User: How can a nanobody grip a surface that mixes charged side chains, costly to strip of water, with hydrophobic ones? The target is a barstar (barnase inhibitor) domain-containing protein from a Bacteroidales bacterium.

Target: MIFEIRREILGCELQNYDKRKTRFVFIGPDLTDKHSLLKIISDELGFPDYFGFNWDALDECLRDLHWLTENYVVFVINEKNRILSKEPIGQKNVFFSCLNDASDFWDNINDALESRALLSDLVFDVYYVED

Starting nanobody: QVQLQESGGGLVQAGGSLRLSCAASGSTSSIRYMGWYRQAPGKQRELVAVIGNVATNYADSVKGRFTISRDNAKNTVYLQMDSLRPEDTAVYYCNAQVISSTRIDYWGQGTQVTVSS

The two are predicted to dock like this:
């Protein structure tokens, strides 16, 4: 699920997650280039060694996540307008599309009316923090 | 186990307002978020609005017209629907997602909203 939230109430919102079952990925303006951003995401989510450090590879890995034992993946995006400051203007929008598409994918994975069993119990939440 | 009871649907003229309510009972302390979905005849169910503890999000088609709110003391979520249009006609479903060892979604039975031109 995708949320917009004020910074001062973020802690109140995040306390609902069981930290033993949750992978938090905090993204902030210190991540100025594509490689450093993809590196932190890969490290936090334990991406396979074949991860190619590009947006298509990110999209594939965020829709897979079969190697995780946690039930919850939670991205917290601080100061979204200031991330990837060393990259061309469109790169932020591609990154946000990858996150939003992944969240929509996981939200809908079990919504087929004919489905009799869960395909996955993974939850993929994205918080865009407003300053 | 969570039980959801919707109310407040009905027939309204275009430009009118309705307020939907969804009361949650049972193991409500585990609820991660609650929301409203809608399904028009022949269409897929779509998200309308969602509320976490305090964080909200809306479908683009309802932004500025609909407001979701939560009363934690009553374990109730509300959808205030203003400036209603004929295309808002649908069955509106309450949803709750529970924090557990597995992902569990609970659904209400649905309430009909009909907007006449």
């Amino acid at each position: 699920m995708i949320f917009e939230i004020r910074r001062e109430i973020l802690g109140c919102e995040l306390q609902n997650y069981d930290k033993r079952k949750t992978r938090f990925v905090f993204i902030g303006p210190d991540l100025t280039d594509k490689h450093s951003l993809l590196k932190i995401i890969s490290d936090e989510l334990g991406f396979p060694d074949y991860f190619g450090f590009n947006w298509d590879a990110l999209d594939e890995c965020l829709r897979d996540l079969h190697w995780l034992t946690e039930n919850y993946v939670v991205f917290v995006i601080n100061e979204k307008n200031r991330i990837l400051s060393k990259e061309p203007i469109g790169q932020k929008n591609v990154f946000f599309s990858c996150l939003n598409d992944a969240s929509d994918f996981w939200d809908n994975i079990n919504d087929a009316l004919e489905s009799r069993a869960l395909l996955s119990d993974l939850v993929f939440d994205v918080y865009y923090v407003e300053d | 186990q969570v039980q959801l009871q919707e109310s407040g649907g009905g027939l309204v003229q275009a430009g009118g307002s309705l307020r939907l309510s969804c009361a949650a009972s049972g193991s409500t302390s585990s609820i991660r978020y609650m929301g409203w979905y809608r399904q028009a005849p022949g269409k897929q169910r779509e998200l309308v609005a969602v509320i976490g503890n305090v964080a909200t999000n809306y479908a683009d088609s309802v932004k500025g017209r609909f407001t979701i709110s939560r009363d934690n003391a009553k374990n109730t979520v509300y959808l205030q629907m203003d400036s209603l249009r004929p295309e808002d006609t649908a069955v509106y479903y309450c949803n709750a997602q529970v924090i557990s060892s597995t992902r569990i979604d609970y659904w209400g039975q649905g309430t009909q909203v009909t907007v006449s031109s």

Expert: It needs to cover the hydrophobic groups while giving buried polar ones new partners. All structures and outcomes here are a model's predictions, plausible but unverified. The starting binder has no reliable pose. Numbering is sequential along each chain, without an antibody scheme.

User: Consider S101L in the binder's CDR3. Does it raise, lower or preserve binding?

Expert: It preserves predicted binding. The leucine only grazes target K21, N71 and D121, so the start remains the running best.

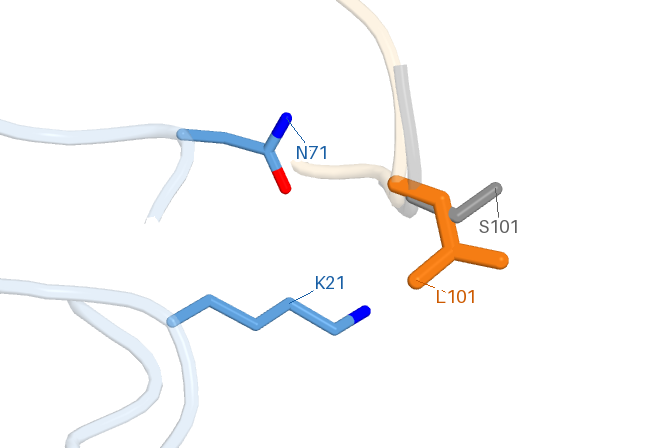
S101L beside target K21 and N71, with the old side chain gray, the new one orange and target residues blue. Throughout, dashed lines are the polar contacts of just the one model drawn; a bond that most other predictions lack is treated as absent in the text.

User: Compared with the running best, does the neighboring S100G improve binding?

Expert: No, predicted binding is on a par. The glycine backbone hydrogen-bonds to target Y72 without evident benefit, and the serine stays.

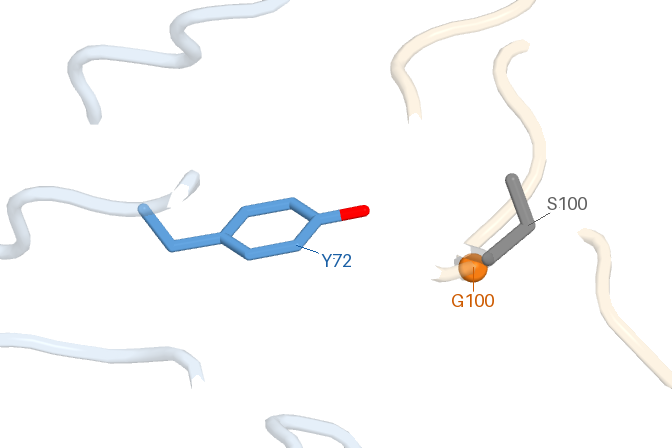
S100G with target Y72.

User: Do A55L in CDR2 and S101A together leave affinity intact?

Expert: No, predicted affinity drops. Neither this mutant nor the start docks reliably, so contacts cannot explain why.

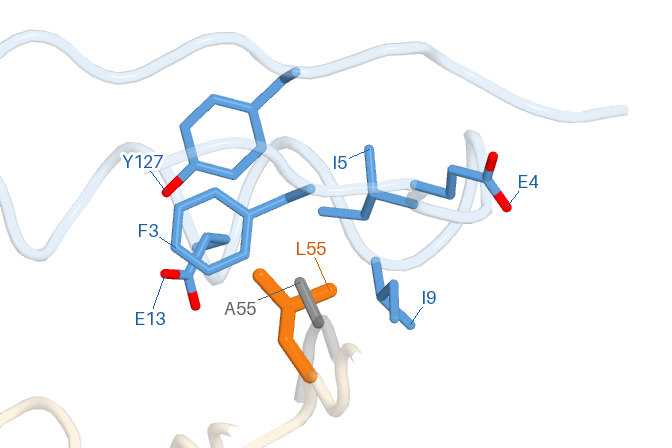
A55L near target F3, I5, E13 and Y127.

User: Consider I99P in CDR3. Which way does binding move?

Expert: It stays about level in the model. Proline restricts the backbone, but the pose remains unsettled and the isoleucine is kept.

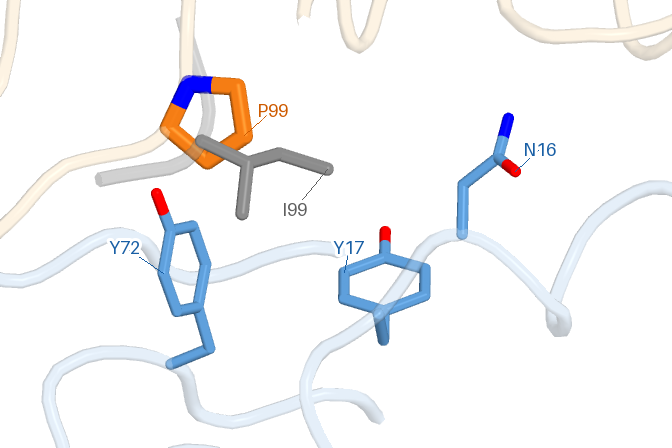
I99P near target N16, Y17 and Y72.

User: Does V54W in CDR2 improve on the running best?

Expert: Yes, predicted binding improves, making this the running best. A pose emerges in which W54 lies against the target's helical I9 and its backbone hydrogen-bonds to E13. The broad indole probably covers hydrophobic surface that valine cannot reach.

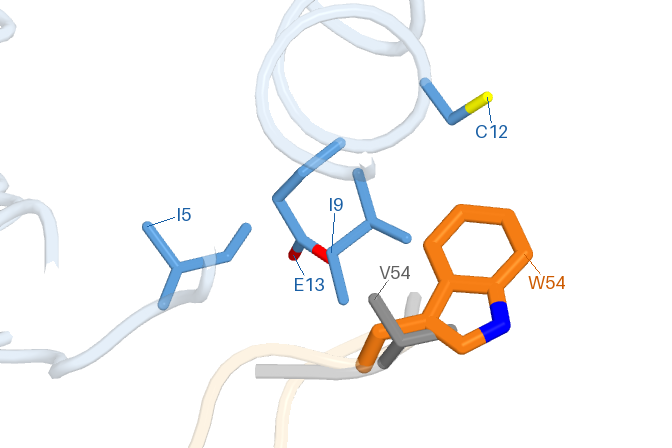
V54W with target I5, I9, C12 and E13.

User: Does N53S, next door, leave affinity intact?

Expert: Yes, predicted affinity holds, though the pose changes. N53 has a backbone hydrogen bond to target E13, whereas serine makes no lasting contact. With nothing gained, N53 stays.

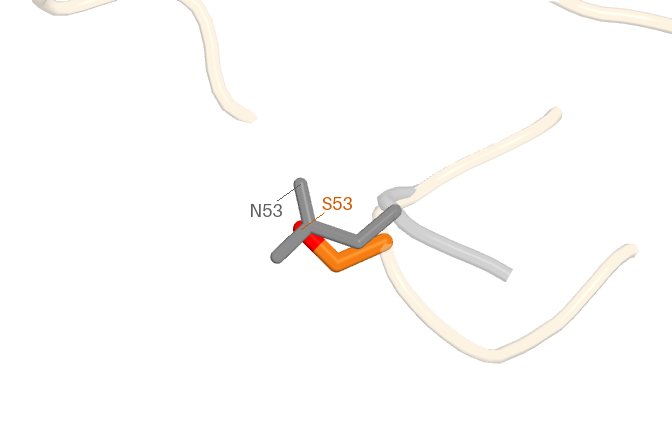
N53S, with the old binder laid onto the new pose and no target residue near enough to draw.

User: Consider R103F in CDR3. Is binding raised, lowered or preserved?

Expert: Predicted binding is lowered, and the pose becomes uncertain. R103 hydrogen-bonds to the backbone of target W106 and rests against V123. A phenyl ring cannot donate that bond, which may explain the decline.

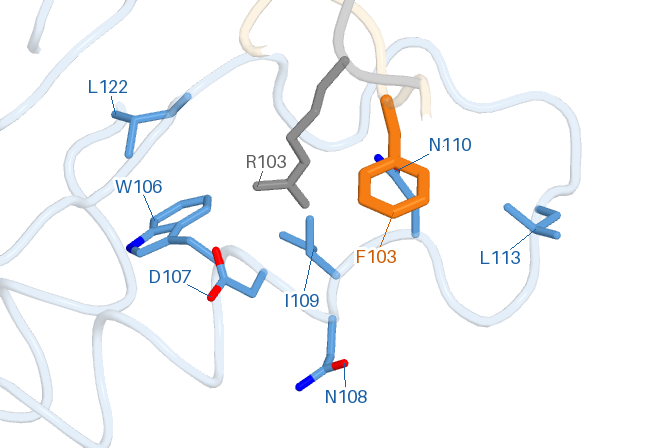
R103F laid onto the earlier pose, near target W106, D107, N110 and L122.

User: Is binding improved by R32Q in CDR1 with S100L?

Expert: No, predicted binding falls sharply, leaving no dependable pose. R32 forms a salt bridge with target D125, while S100 only brushes Y72. Losing the charge is the likelier cause, though neither substitution is isolated.

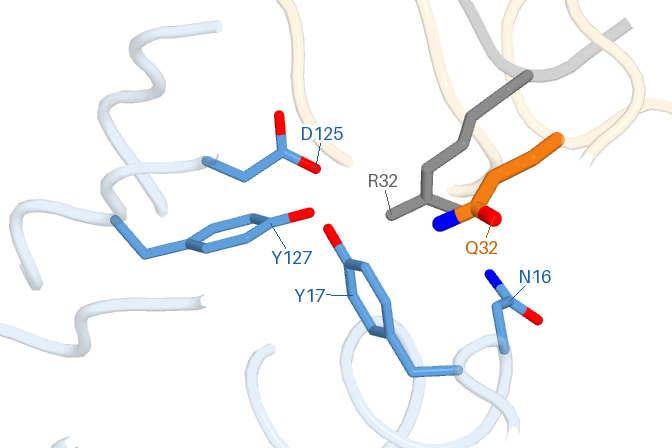
R32Q near target N16, Y17, D125 and Y127.

User: Does affinity survive Y33I in CDR1 plus A55K?

Expert: No, predicted affinity drops steeply and the mutant has no clear pose. Y33 lies on target M1 and F3, while A55 nestles among F3, I5, E13 and Y127. Lysine may crowd that spot, but removing the aromatic ring could also matter.

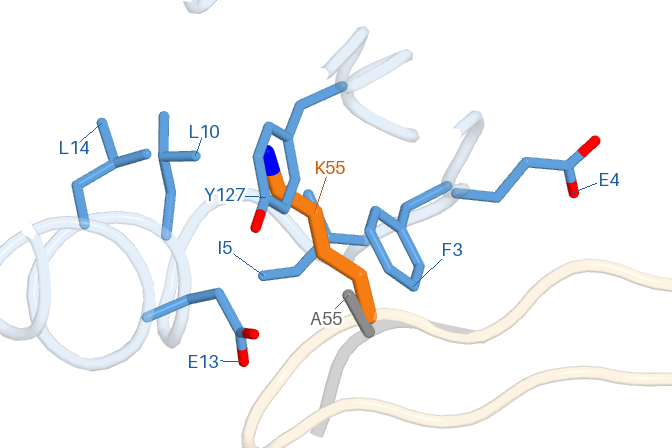
A55K laid onto the earlier pose, among target F3, I5, E13 and Y127.

User: Consider Y33H by itself. What happens to binding?

Expert: It rises in the model, and this becomes the running best. Histidine keeps tyrosine's packing on target M1 and F3, and binder R103 gains a backbone hydrogen bond to D121. Perhaps the smaller ring lets the binder settle better.

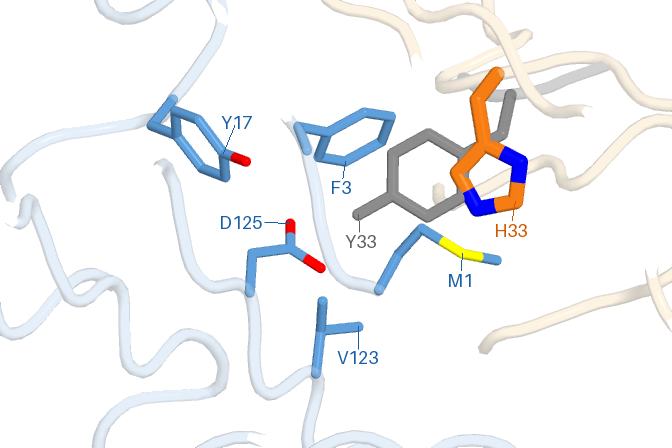
Y33H with target M1, F3, Y17 and D125.

User: Against that design, does G52R in CDR2 improve binding?

Expert: No, predicted binding declines greatly. Glycine skims target F3 and E13; arginine packs on them, hydrogen-bonds to Y17 and Y127, and forms a salt bridge with D125. However, binder H33 loses F3, W54 loses C12, and N53 trades its backbone bond to E13 for another hydrogen bond there. Arginine apparently unseats its neighbors in this setting, so it is set aside.

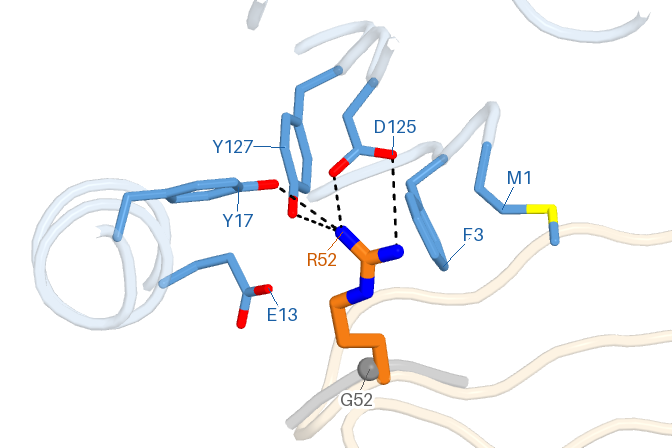
G52R with target F3, E13, Y17, D125 and Y127.

User: Do R32K and the CDR2 substitution N57K leave affinity intact?

Expert: No, predicted affinity plunges, and no firm pose remains. The salt bridge from R32 to target D125 is at stake, as are N57's packing and hydrogen bond against the I2 backbone region. Lysine retains the charge at 32 but lacks arginine's flat, forked tip. Either substitution could be responsible.

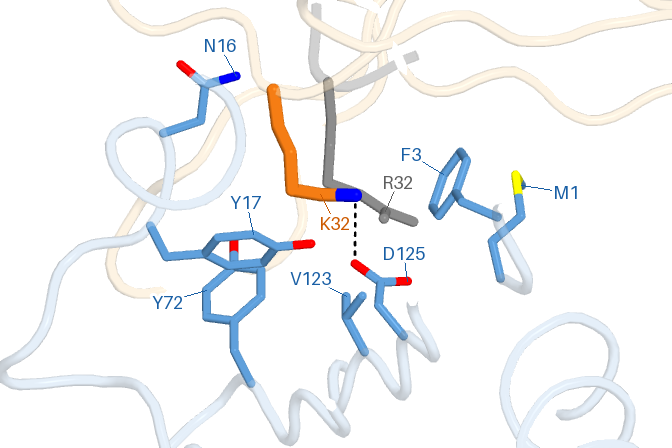
R32K near target Y17, V123 and D125.

User: Consider G52R together with N53L. Does the pair raise, lower or preserve binding?

Expert: It raises predicted binding and becomes the running best. R52 now forms its salt bridge with target E13, hydrogen-bonds to N16, Y127 and the E13 backbone, and packs against F3 and Y17. L53 keeps the backbone bond to E13 and replaces asparagine's hydrogen bond to N16 with packing. Binder R32 gains V123, although H33 loses F3 and R103 its bond to D121.

Since G52R alone fares badly, leucine makes the difference, perhaps by letting arginine sit differently. Its effect without arginine is unknown.

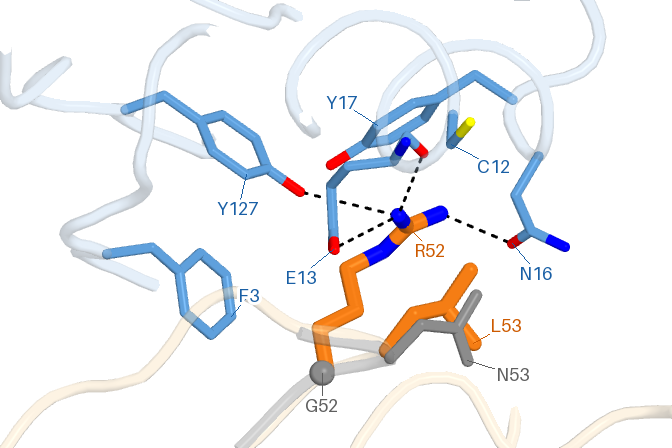
G52R and N53L with target F3, E13, N16, Y17 and Y127.

User: Do T102I and R103K in CDR3 improve on the running best?

Expert: Yes, predicted binding improves, and both are carried forward. T102 only grazes target D121, whereas isoleucine finds a hydrophobic partner in L119. Lysine keeps arginine's hydrogen bonds to the W106 and L122 backbones and leans on D121. Binder L53 also gains packing on E13. The credit cannot be divided between the substitutions.

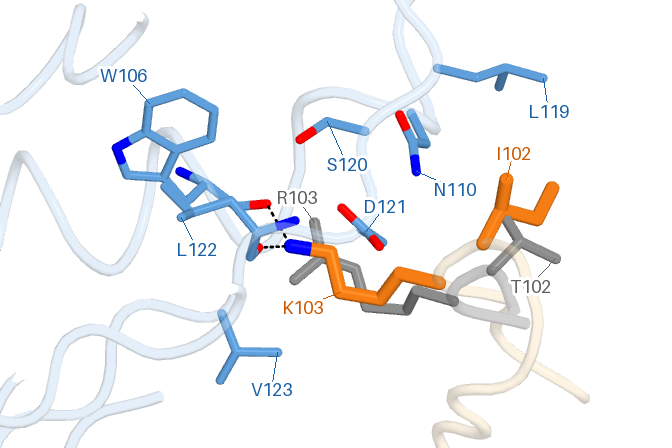
T102I and R103K with target W106, L119, D121 and L122.

User: Is affinity intact after reverting with R52G and L53N?

Expert: No, predicted affinity falls a long way. The backbone bond from 53 to target E13 survives, but arginine's polar network and leucine's packing disappear. This supports keeping the pair.

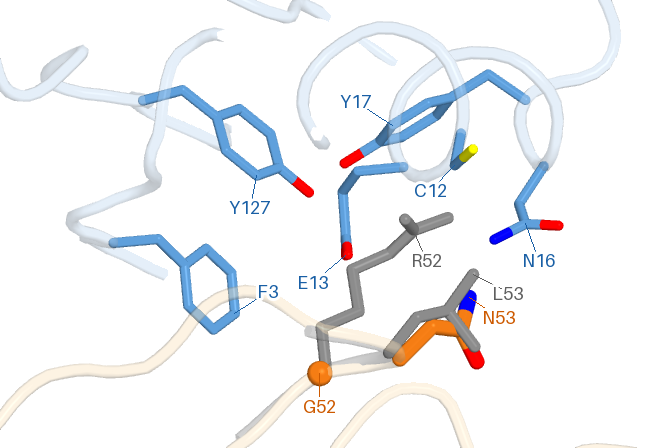
R52G and L53N with target F3, E13, N16 and Y17.

User: Consider K103Y. Does binding rise, fall or hold?

Expert: It falls sharply in the model. Tyrosine hydrogen-bonds to the backbones of target L122 and V123 and packs on V123, but gives up W106 and D121. Binder V50 also loses F3, and L53 loses E13. As with phenylalanine, a rigid ring seems a poor replacement for a flexible, positive chain.

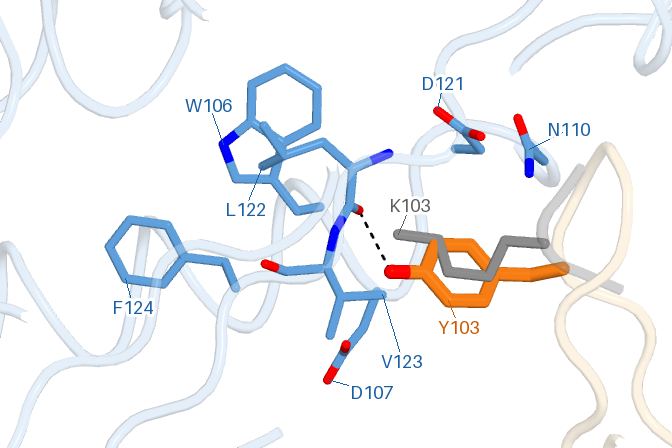
K103Y with target W106, D121, L122 and V123.

User: Which design is best overall?

Expert: The one carrying Y33H, G52R, N53L, V54W, T102I and R103K. It has a confident modelled interface and is predicted to bind far better than the start.

Final nanobody: QVQLQESGGGLVQAGGSLRLSCAASGSTSSIRHMGWYRQAPGKQRELVAVIRLWATNYADSVKGRFTISRDNAKNTVYLQMDSLRPEDTAVYYCNAQVISSIKIDYWGQGTQVTVSS

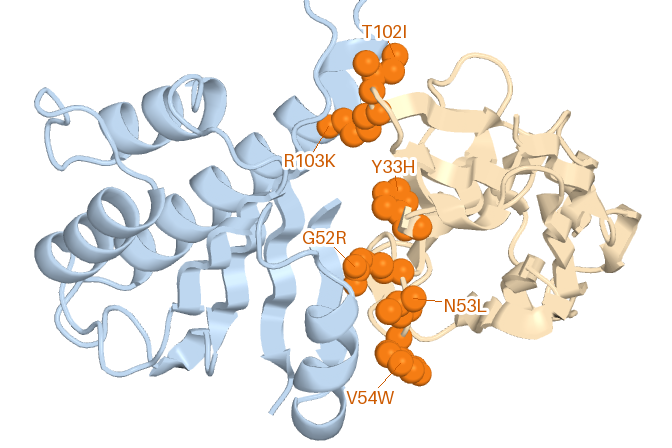
The final complex, with the target pale blue, the binder pale orange and side chains that differ from the start as orange spheres.

User: What does this target want from a binder?

Expert: The predictions favor an interface centered on CDR2: a large aromatic at 54 against target I9 and C12, and arginine at 52 paired with leucine at 53 around E13 and N16. Alanine at 55 and asparagine at 57 seem worth keeping by the target's first strand, though they are only changed alongside other positions.

In CDR1, they favor histidine at 33 over target M1 and F3, and probably arginine at 32 facing D125. In CDR3, they favor a hydrophobic residue at 102 against target L119, together with a flexible, positive donor at 103 reaching the W106 and L122 backbones.

They disfavor aromatics at 103, arginine at 52 beside the original asparagine, and possibly bulk at 55. Extra contacts are a poor guide when they cost the neighbors their own.